Mutating a minibinder against a bacterial PadR family transcriptional regulator

The starting design was a 66-residue minibinder with three helices, which sat with its first and third helices against a bacterial PadR family transcriptional regulator. All structures and changes in binding described here were computed predictions, and none was checked by experiment.

Target sequence: MLNKELVAASSTPLILSILAEGESYGYEIIQRISELSEEEISWSEGMLYPVLHRLEKEELVTSEWRLMDSGRKRKYYRLNKKGVSALQEEKHQWGIVNNTLNRLWKGSYA

Starting binder sequence: HESAAERRARKLRRVRRLAKESLDFWAEVSSEYKAFLKSGGSREELYEIFLEMMWDAIDDDDEEEQ

Structure prediction before any mutation:
């Protein structure tokens, strides 16, 4: 299980990366996070929706309600151009951390 | 077979639960919400912000989120 601070810090790149695969909705995003992490990262709706709200306010994602055949509505989110750029910056920042740690962890075990 | 009023009541219960969950998680780790609280904002005000977020984001049907 990932600790709370690391969950919070990774939330932006996780959500932007999932939406880069295609538009999605809350339940599907939560399922996708669990699937990709082999159930090591488990998000709740209470954790998810404030992140989506912030990303929408920052104009990195957009959303729309869709009326399903059942008569219920479902809110779909999609990445926009500003969001694509933000994702690239997230990849860069996380890459710096990952590359630095990997250089230390490649040390000889004798 | 659920009436519109029953559906609204069920959504409200879910939204309230989720707003509390959001508050319990994000108030501790978000610099934005920690700053709001330090500047004199209350947890009750923050809860109401999350409540509005949940109401605006939550589907009318909760069968996928059991």
């Amino acid at each position: 299980m990932l600790n709370k601070e690391l969950v919070a810090a990774s939330s932006t790149p996780l959500i932007l990366s999932i939406l880069a695969e295609g538009e999605s909705y809350g339940y599907e995003i939560i399922q996708r996070i669990s699937e990709l992490s082999e159930e090591e990262i488990s998000w709740s709706e209470g954790m998810l929706y404030p992140v989506l709200h912030r990303l929408e306010k920052e104009e990195l994602v957009t959303s729309e309600w869709r009326l399903m055949d059942s008569g219920r509505k479902r809110k779909y989110y999609r990445l926009n151009k500003k969001g694509v750029s933000a994702l690239q910056e997230e990849k860069h920042q996380w890459g710096i951390v990952n590359n630095t740690l990997n250089r230390l962890w490649k040390g000889s075990y004798a | 077979h659920e009436s519109a009023a029953e559906r609204r009541a069920r959504k409200l219960r879910r939204v309230r639960r989720l707003a509390k969950e959001s508050l319990d998680f994000w108030a501790e780790v978000s610099s934005e919400y920690k700053a709001f609280l330090k500047s004199g904002g209350s947890r009750e005000e923050l809860y109401e912000i999350f409540l509005e977020m949940m109401w605006d984001a939550i589907d009318d049907d909760d069968e996928e989120e059991q």

On binder helix 1, F25 and W26 covered a largely nonpolar patch formed by target K4, V7, A8, M47, P50 and V51. Polar contacts flanked them, joining binder R14, E21 and E28 to target E45, S44 and K4, respectively. Binder helix 3 laid F50, M53, M54 and A57 across target Y49, P50 and H53, and the acidic tail reached the basic target strand running from R72 to K75. Each mutant was made from, and compared with, the best design so far, called the incumbent.

Mutant 1. R14Y/L18E/E28F/E64L replaced binder R14 and L18, which both touched target E45, along with the glutamates that formed salt bridges to target K4 (from E28) and target R72 and R74 (from E64). The mutant was far inferior by the score. It could not be placed reliably on the target. Losing these charge pairs while putting an acid near target E45 probably contributed, although the effects could not be separated.

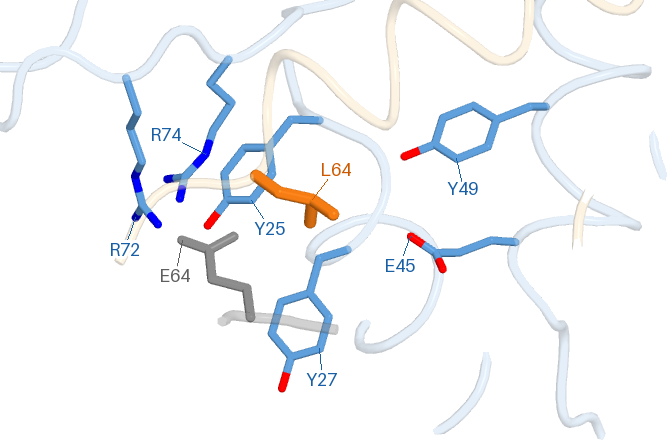
E64L overlaid on the incumbent's pose near target Y27, R72 and R74, with the old side chain gray, the new one orange and target residues blue. Throughout, dashed lines are the polar contacts of just the one model drawn; the text counts only contacts that most of the models share.

Mutant 2. M53N/D56T/D59E/D61S altered helix 3 and the tail. Binder M53 had rested on target P50 and H53, the D56 backbone had hydrogen-bonded to target K75, and D59 and D61 had lain along target R72 to R74. The set was predicted to be strongly deleterious. Binder N53 hydrogen-bonded to target H53 but left target P50, T56 only grazed target K75, E59 met target W65, and S61 had no lasting partner. Reduced nonpolar packing may have hurt, as may a new approach of binder E64 to the like-charged target E45.

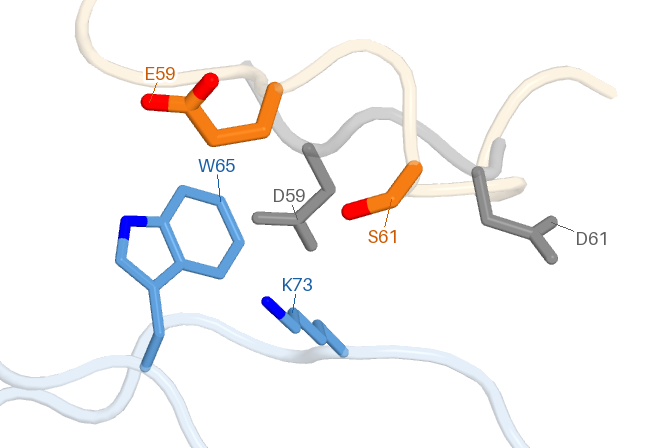
D59E/D61S near target W65 and K73, with the incumbent overlaid on the mutant's pose.

Mutant 3. F25R/E64M changed the binder ring that lay against target K4, V7 and M47, and the glutamate paired with target R72 and R74. By the score it was greatly inferior. No dependable binding arrangement emerged. Arginine plausibly suited neither the nonpolar patch nor the positive charge of target K4, though the tail mutation may also have mattered.

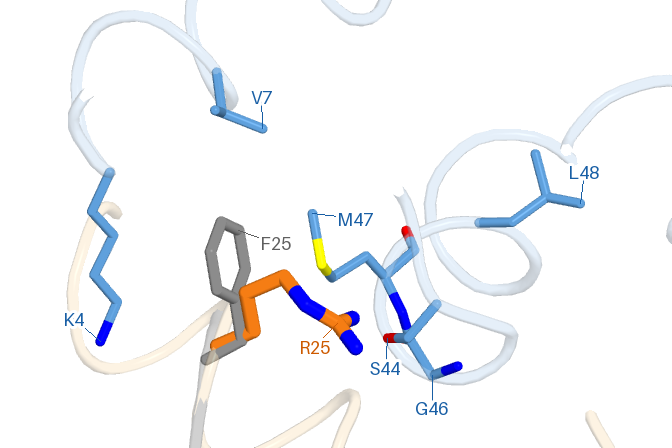
F25R overlaid on the incumbent's pose beside target K4, V7 and M47.

Mutant 4. S22A/M53I replaced a binder serine that hydrogen-bonded to the backbone of target G46 and the methionine on target P50 and H53. The pair was predicted to be beneficial, and this mutant became the incumbent. Binder A22 still touched target G46, I53 added target Y49 to the methionine's partners, and binder M54 now reached target G46 as well. A closer nonpolar fit may have outweighed the lost hydrogen bond, but neither mutation could be credited alone.

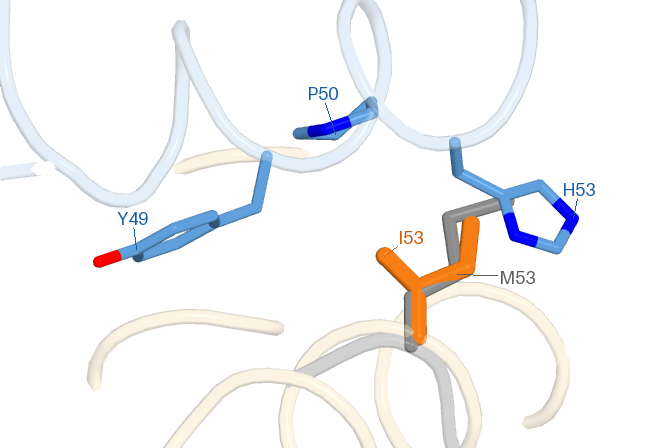
M53I with target Y49, P50 and H53.

Mutant 5. F25Q/S30M exchanged the phenylalanine on target K4, V7 and M47, together with a binder loop serine that had no stable target contact. The prediction was strongly deleterious, and the binder's position was left uncertain. Glutamine is polar and lacks a broad ring face, so it probably covered target V7 and M47 poorly.

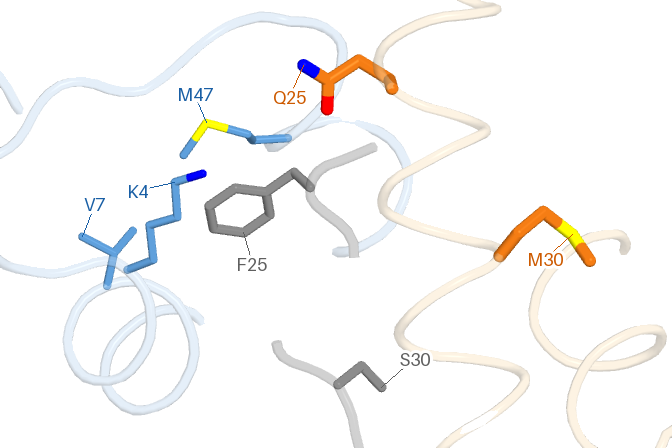
F25Q/S30M overlaid on the incumbent's pose, with target K4, V7 and M47.

Mutant 6. S30M/K38R changed a loop residue and a helix 2 residue of the binder, neither in steady contact with the target. This mutant proved far inferior by the score. The binder sat differently, yet neither new side chain engaged the target, so the contacts did not explain the result.

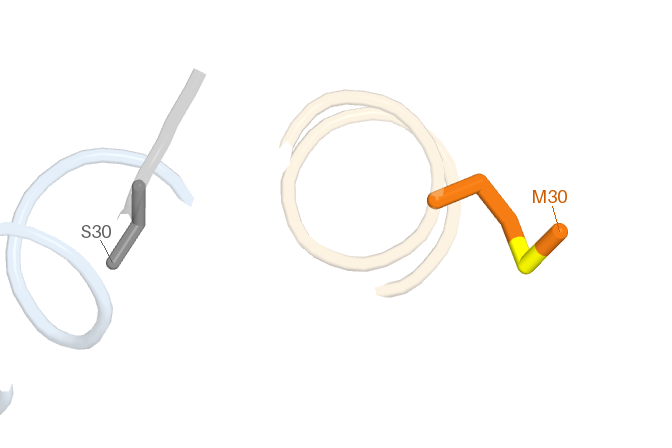
S30M with the incumbent overlaid on the mutant's pose and no target residue near enough to draw.

Mutant 7. E28D/S30M shortened the binder acid that paired with target K4 and again replaced the noncontacting loop serine. It was predicted to be highly deleterious. The binder adopted another orientation, in which D28 hydrogen-bonded to target S44 and touched target G46, while M30 found no partner. Aspartate may have been too short to preserve the original arrangement, but its effect was not isolated.

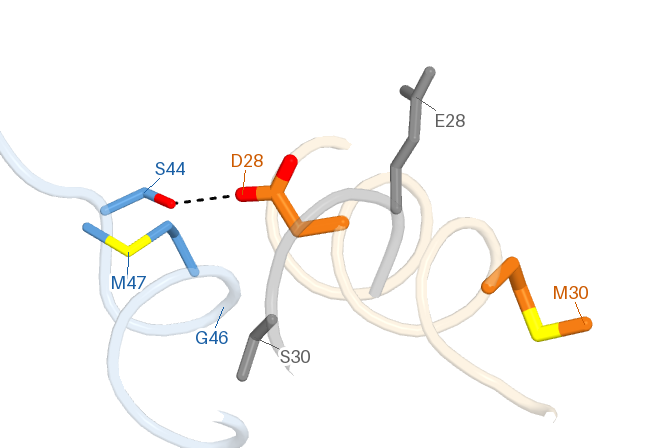
E28D/S30M near target S44, G46 and M47, with the incumbent overlaid on the mutant's pose.

Mutant 8. D56E/D59P altered binder D56, whose backbone bonded to target K75, and D59, which in this incumbent lay against target W65 and K73. The mutations were predicted to be neutral and were not kept. Binder E56 retained the backbone bond, P59 touched target W65, and the D24 backbone gained a hydrogen bond to target K4. The tolerance made sense, since a main-chain bond need not depend on the side chain, and proline can sit against a tryptophan ring.

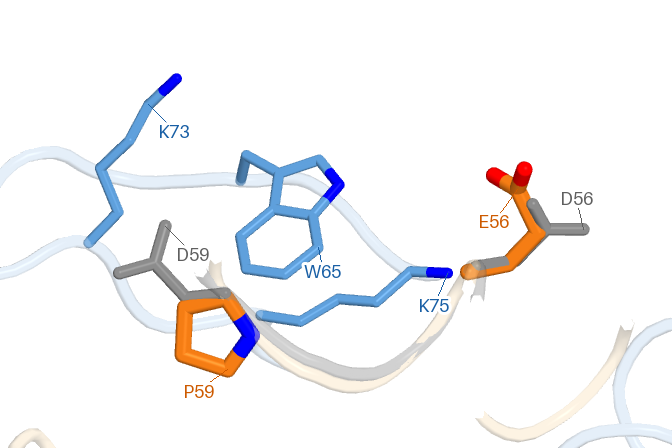
D56E/D59P with target W65, K73 and K75.

Mutant 9. L23F/M54F put phenylalanines at binder L23, which had no regular target partner, and M54, which fitted against target G46, Y49 and P50. The result was markedly inferior by the score. The binder shifted, with F54 against target E45 and F23 still unengaged, and the links from binder E21 to target S44 and binder E28 to target K4 disappeared. A rigid ring probably could not fit where flexible methionine had.

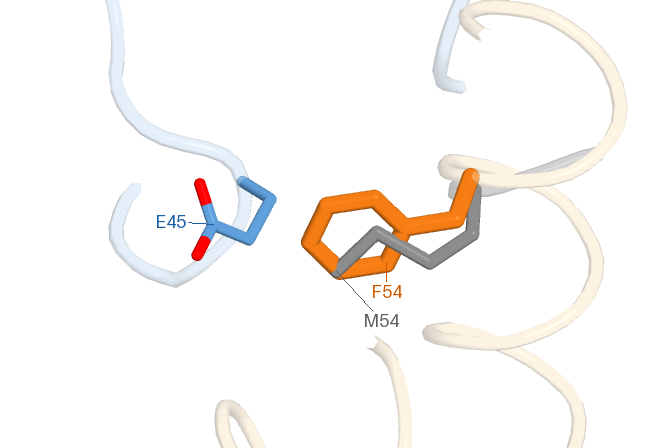
M54F near target E45, with the incumbent overlaid on the mutant's pose.

Mutant 10. E28W/D61E/E64W/E65I replaced the binder's salt-bridge partner for target K4 and three tail residues. In the incumbent, D61 only brushed target R72, and E64 and E65 made no persistent contact. Together the mutations were predicted to be severely deleterious. The binder docked differently, with W28 on target P50 and H53 and the mutated tail residues free. The added tryptophan may have competed for the surface that helix 3 had occupied.

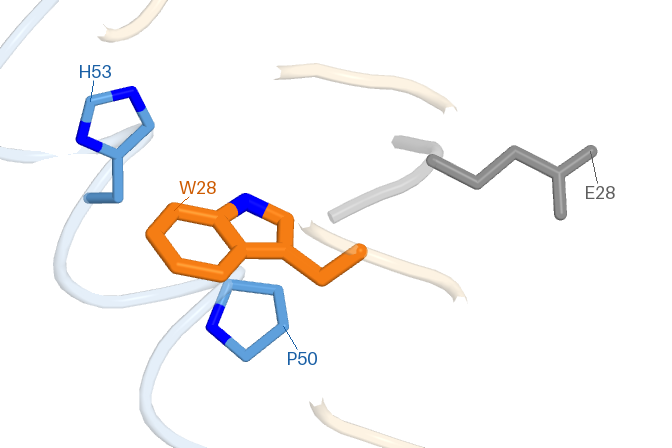
E28W near target P50 and H53, with the incumbent overlaid on the mutant's pose.

Mutant 11. R14K/I53F changed the binder arginine paired with target E45 and the isoleucine on target Y49, P50 and H53. By the score, the mutant was far inferior. In a rearranged complex, K14 had no stable partner and F53 lay against target Y27, I30 and E45. Phenylalanine may have been too bulky for the original site, and lysine may have replaced arginine poorly despite sharing its charge.

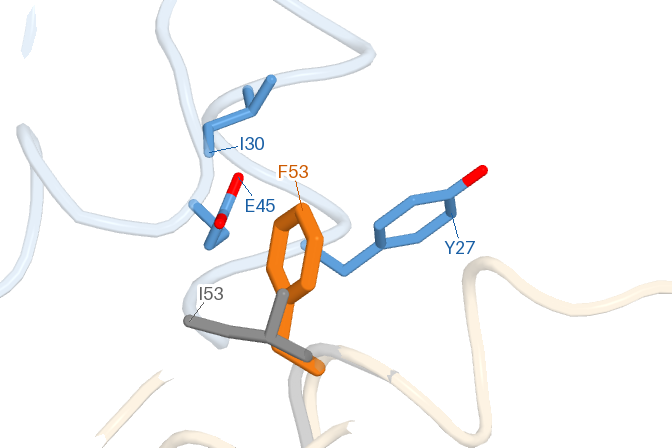
I53F near target Y27, I30 and E45, with the incumbent overlaid on the mutant's pose.

Mutant 12. D56A/E64D trimmed the binder residue whose backbone bonded to target K75 and shortened an unengaged tail glutamate. The predicted effect was neutral, so the incumbent stayed. Binder A56 kept the bond, supporting the idea that the side chain there mattered little. Binder D64 formed a salt bridge to target R74 without evident benefit, perhaps because exposed charges are already well satisfied by water.

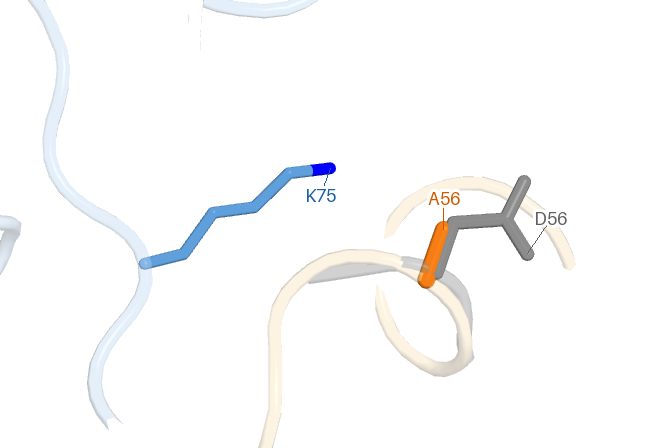
D56A with target K75.

Mutant 13. E21I/E28K/E64L/E65G removed four binder glutamates. E21 had hydrogen-bonded to target S44 and the target G46 backbone, E28 had paired with target K4, and the other two had no steady partners. The combination was predicted to be strongly deleterious, and no reliable pose was found. Isoleucine cannot make those hydrogen bonds, and lysine would face a like charge in target K4, so either could have contributed.

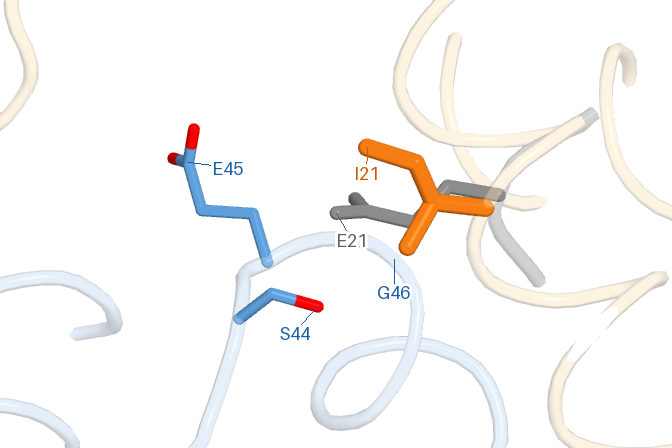
E21I overlaid on the incumbent's pose beside target S44, E45 and G46.

Mutant 14. F25M/E64K substituted a flexible nonpolar chain for the binder ring on target K4, V7 and M47, and reversed the charge of a free tail residue. It was much inferior by the score, with no trustworthy placement on the target. Nonpolar character alone may have been insufficient at position 25, although a lysine near the basic target strand could also have been unfavorable.

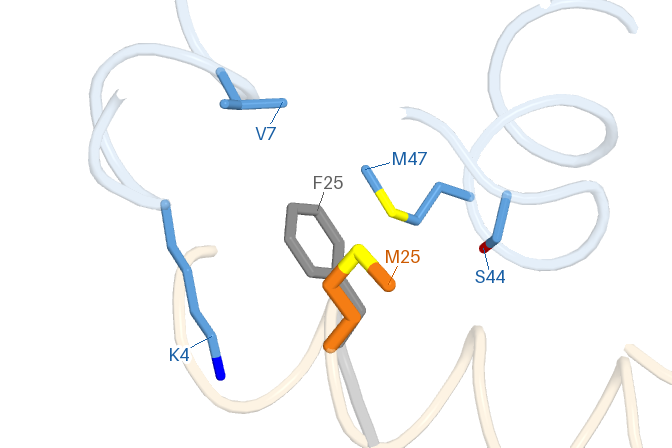
F25M overlaid on the incumbent's pose beside target K4, V7, S44 and M47.

Mutant 15. I53M/D59P restored methionine where binder I53 touched target Y49, P50 and H53, and replaced the aspartate on target W65 and K73. The score was about level with the incumbent's, and neither mutation was carried forward. Binder M53 kept only target P50 and H53, and P59 met target W65. Both side chains therefore seemed acceptable at position 53, hinting that S22A had mattered in mutant 4, unless the proline masked a loss here.

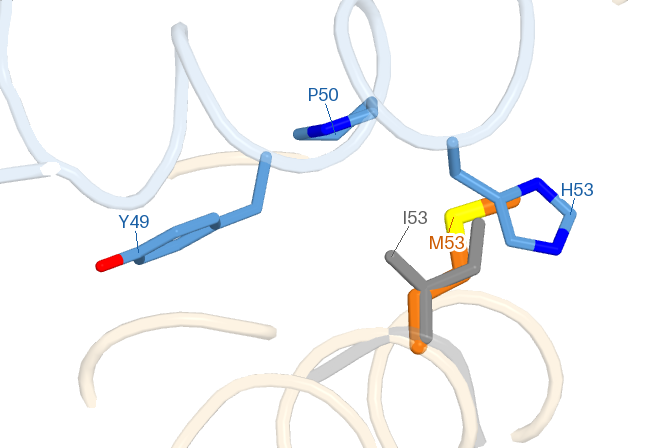
I53M with target Y49, P50 and H53.

Mutant 16. S30M/S31P/S39N/D59P replaced three binder serines that lacked stable target contacts, plus the aspartate on target W65 and K73. The mutant was superior by the score and became the incumbent. Binder M30 took over target A8 from V29, P59 rested on target W65, and P31 and N39 stayed off the target. Binder W26 gained target W43 and the D24 backbone bonded to target K4, while E28 lost its salt bridge. Since S30M had appeared in strongly deleterious mutants and D59P in neutral ones, context apparently mattered. One untested possibility was that P31 shaped the loop so that M30 could reach the target.

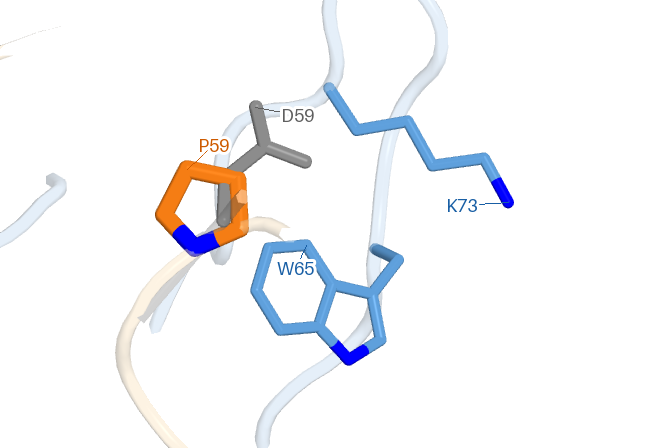
D59P with target W65 and K73.

Mutant 17. A22L/E65T enlarged a binder alanine that lightly touched target G46 and P50, and replaced a glutamate that now lay on target Y27 and paired with target R74. The pair was predicted to be strongly deleterious. Binder L22 pressed on target P50, while T65 kept target Y27 and hydrogen-bonded to target E45. Binder W26 gained a bond to the target G46 backbone, but the contact changes that mutant 16 had brought at D24, W26, E28 and V29 were reversed. Leucine may have nudged helix 1 out of its seat, and losing the tail's salt bridge may have added to the cost.

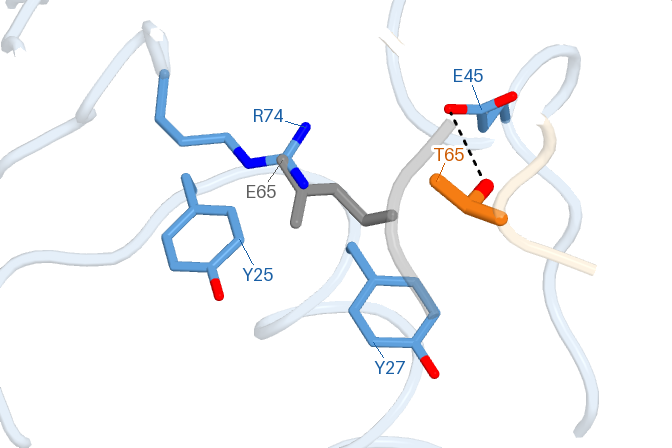
E65T with target Y25, Y27, E45 and R74.

The best design overall was mutant 16, which carried S22A/S30M/S31P/S39N/M53I/D59P. It was superior to the start by the score, and its interface was predicted with confidence.

Final binder sequence: HESAAERRARKLRRVRRLAKEALDFWAEVMPEYKAFLKNGGSREELYEIFLEIMWDAIPDDDEEEQ

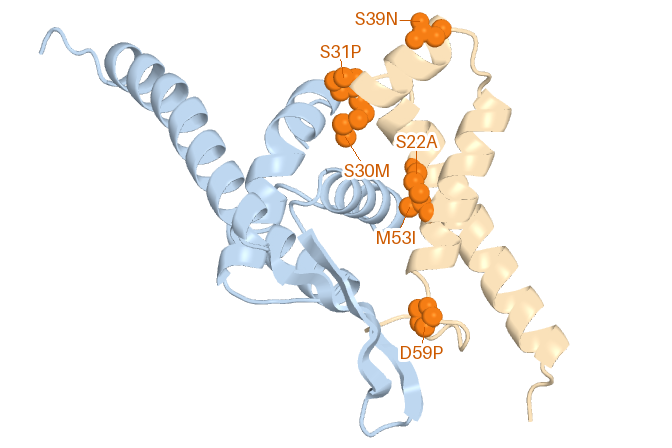
The whole final complex, with the target pale blue, the binder pale orange and side chains that differ from the start as orange spheres.

Against this target, the predictions favored an aromatic core, with binder F25 and W26 on the patch around target V7, A8 and M47. Every mutant lacking F25 lost a reliable pose, although each carried another mutation, and W26 was never varied. They also favored a small residue at binder position 22 opposite target G46, and aliphatic side chains on target Y49 and P50: isoleucine or methionine at binder 53 and methionine at 54. Methionine at binder 30 was favored only alongside P31, N39 and P59.

Around that core, the favored designs kept binder R14 paired with target E45 and binder E21 bonded to target S44. They retained E28, though its salt bridge was dispensable, and an acidic tail near the basic target strand. Binder position 56 accepted alanine or glutamate, and 59 accepted proline against target W65. The predictions disfavored combinations that put polar residues at binder 25 or 53, added bulk at 22, 28, 53 or 54, or stripped several charged contacts at once.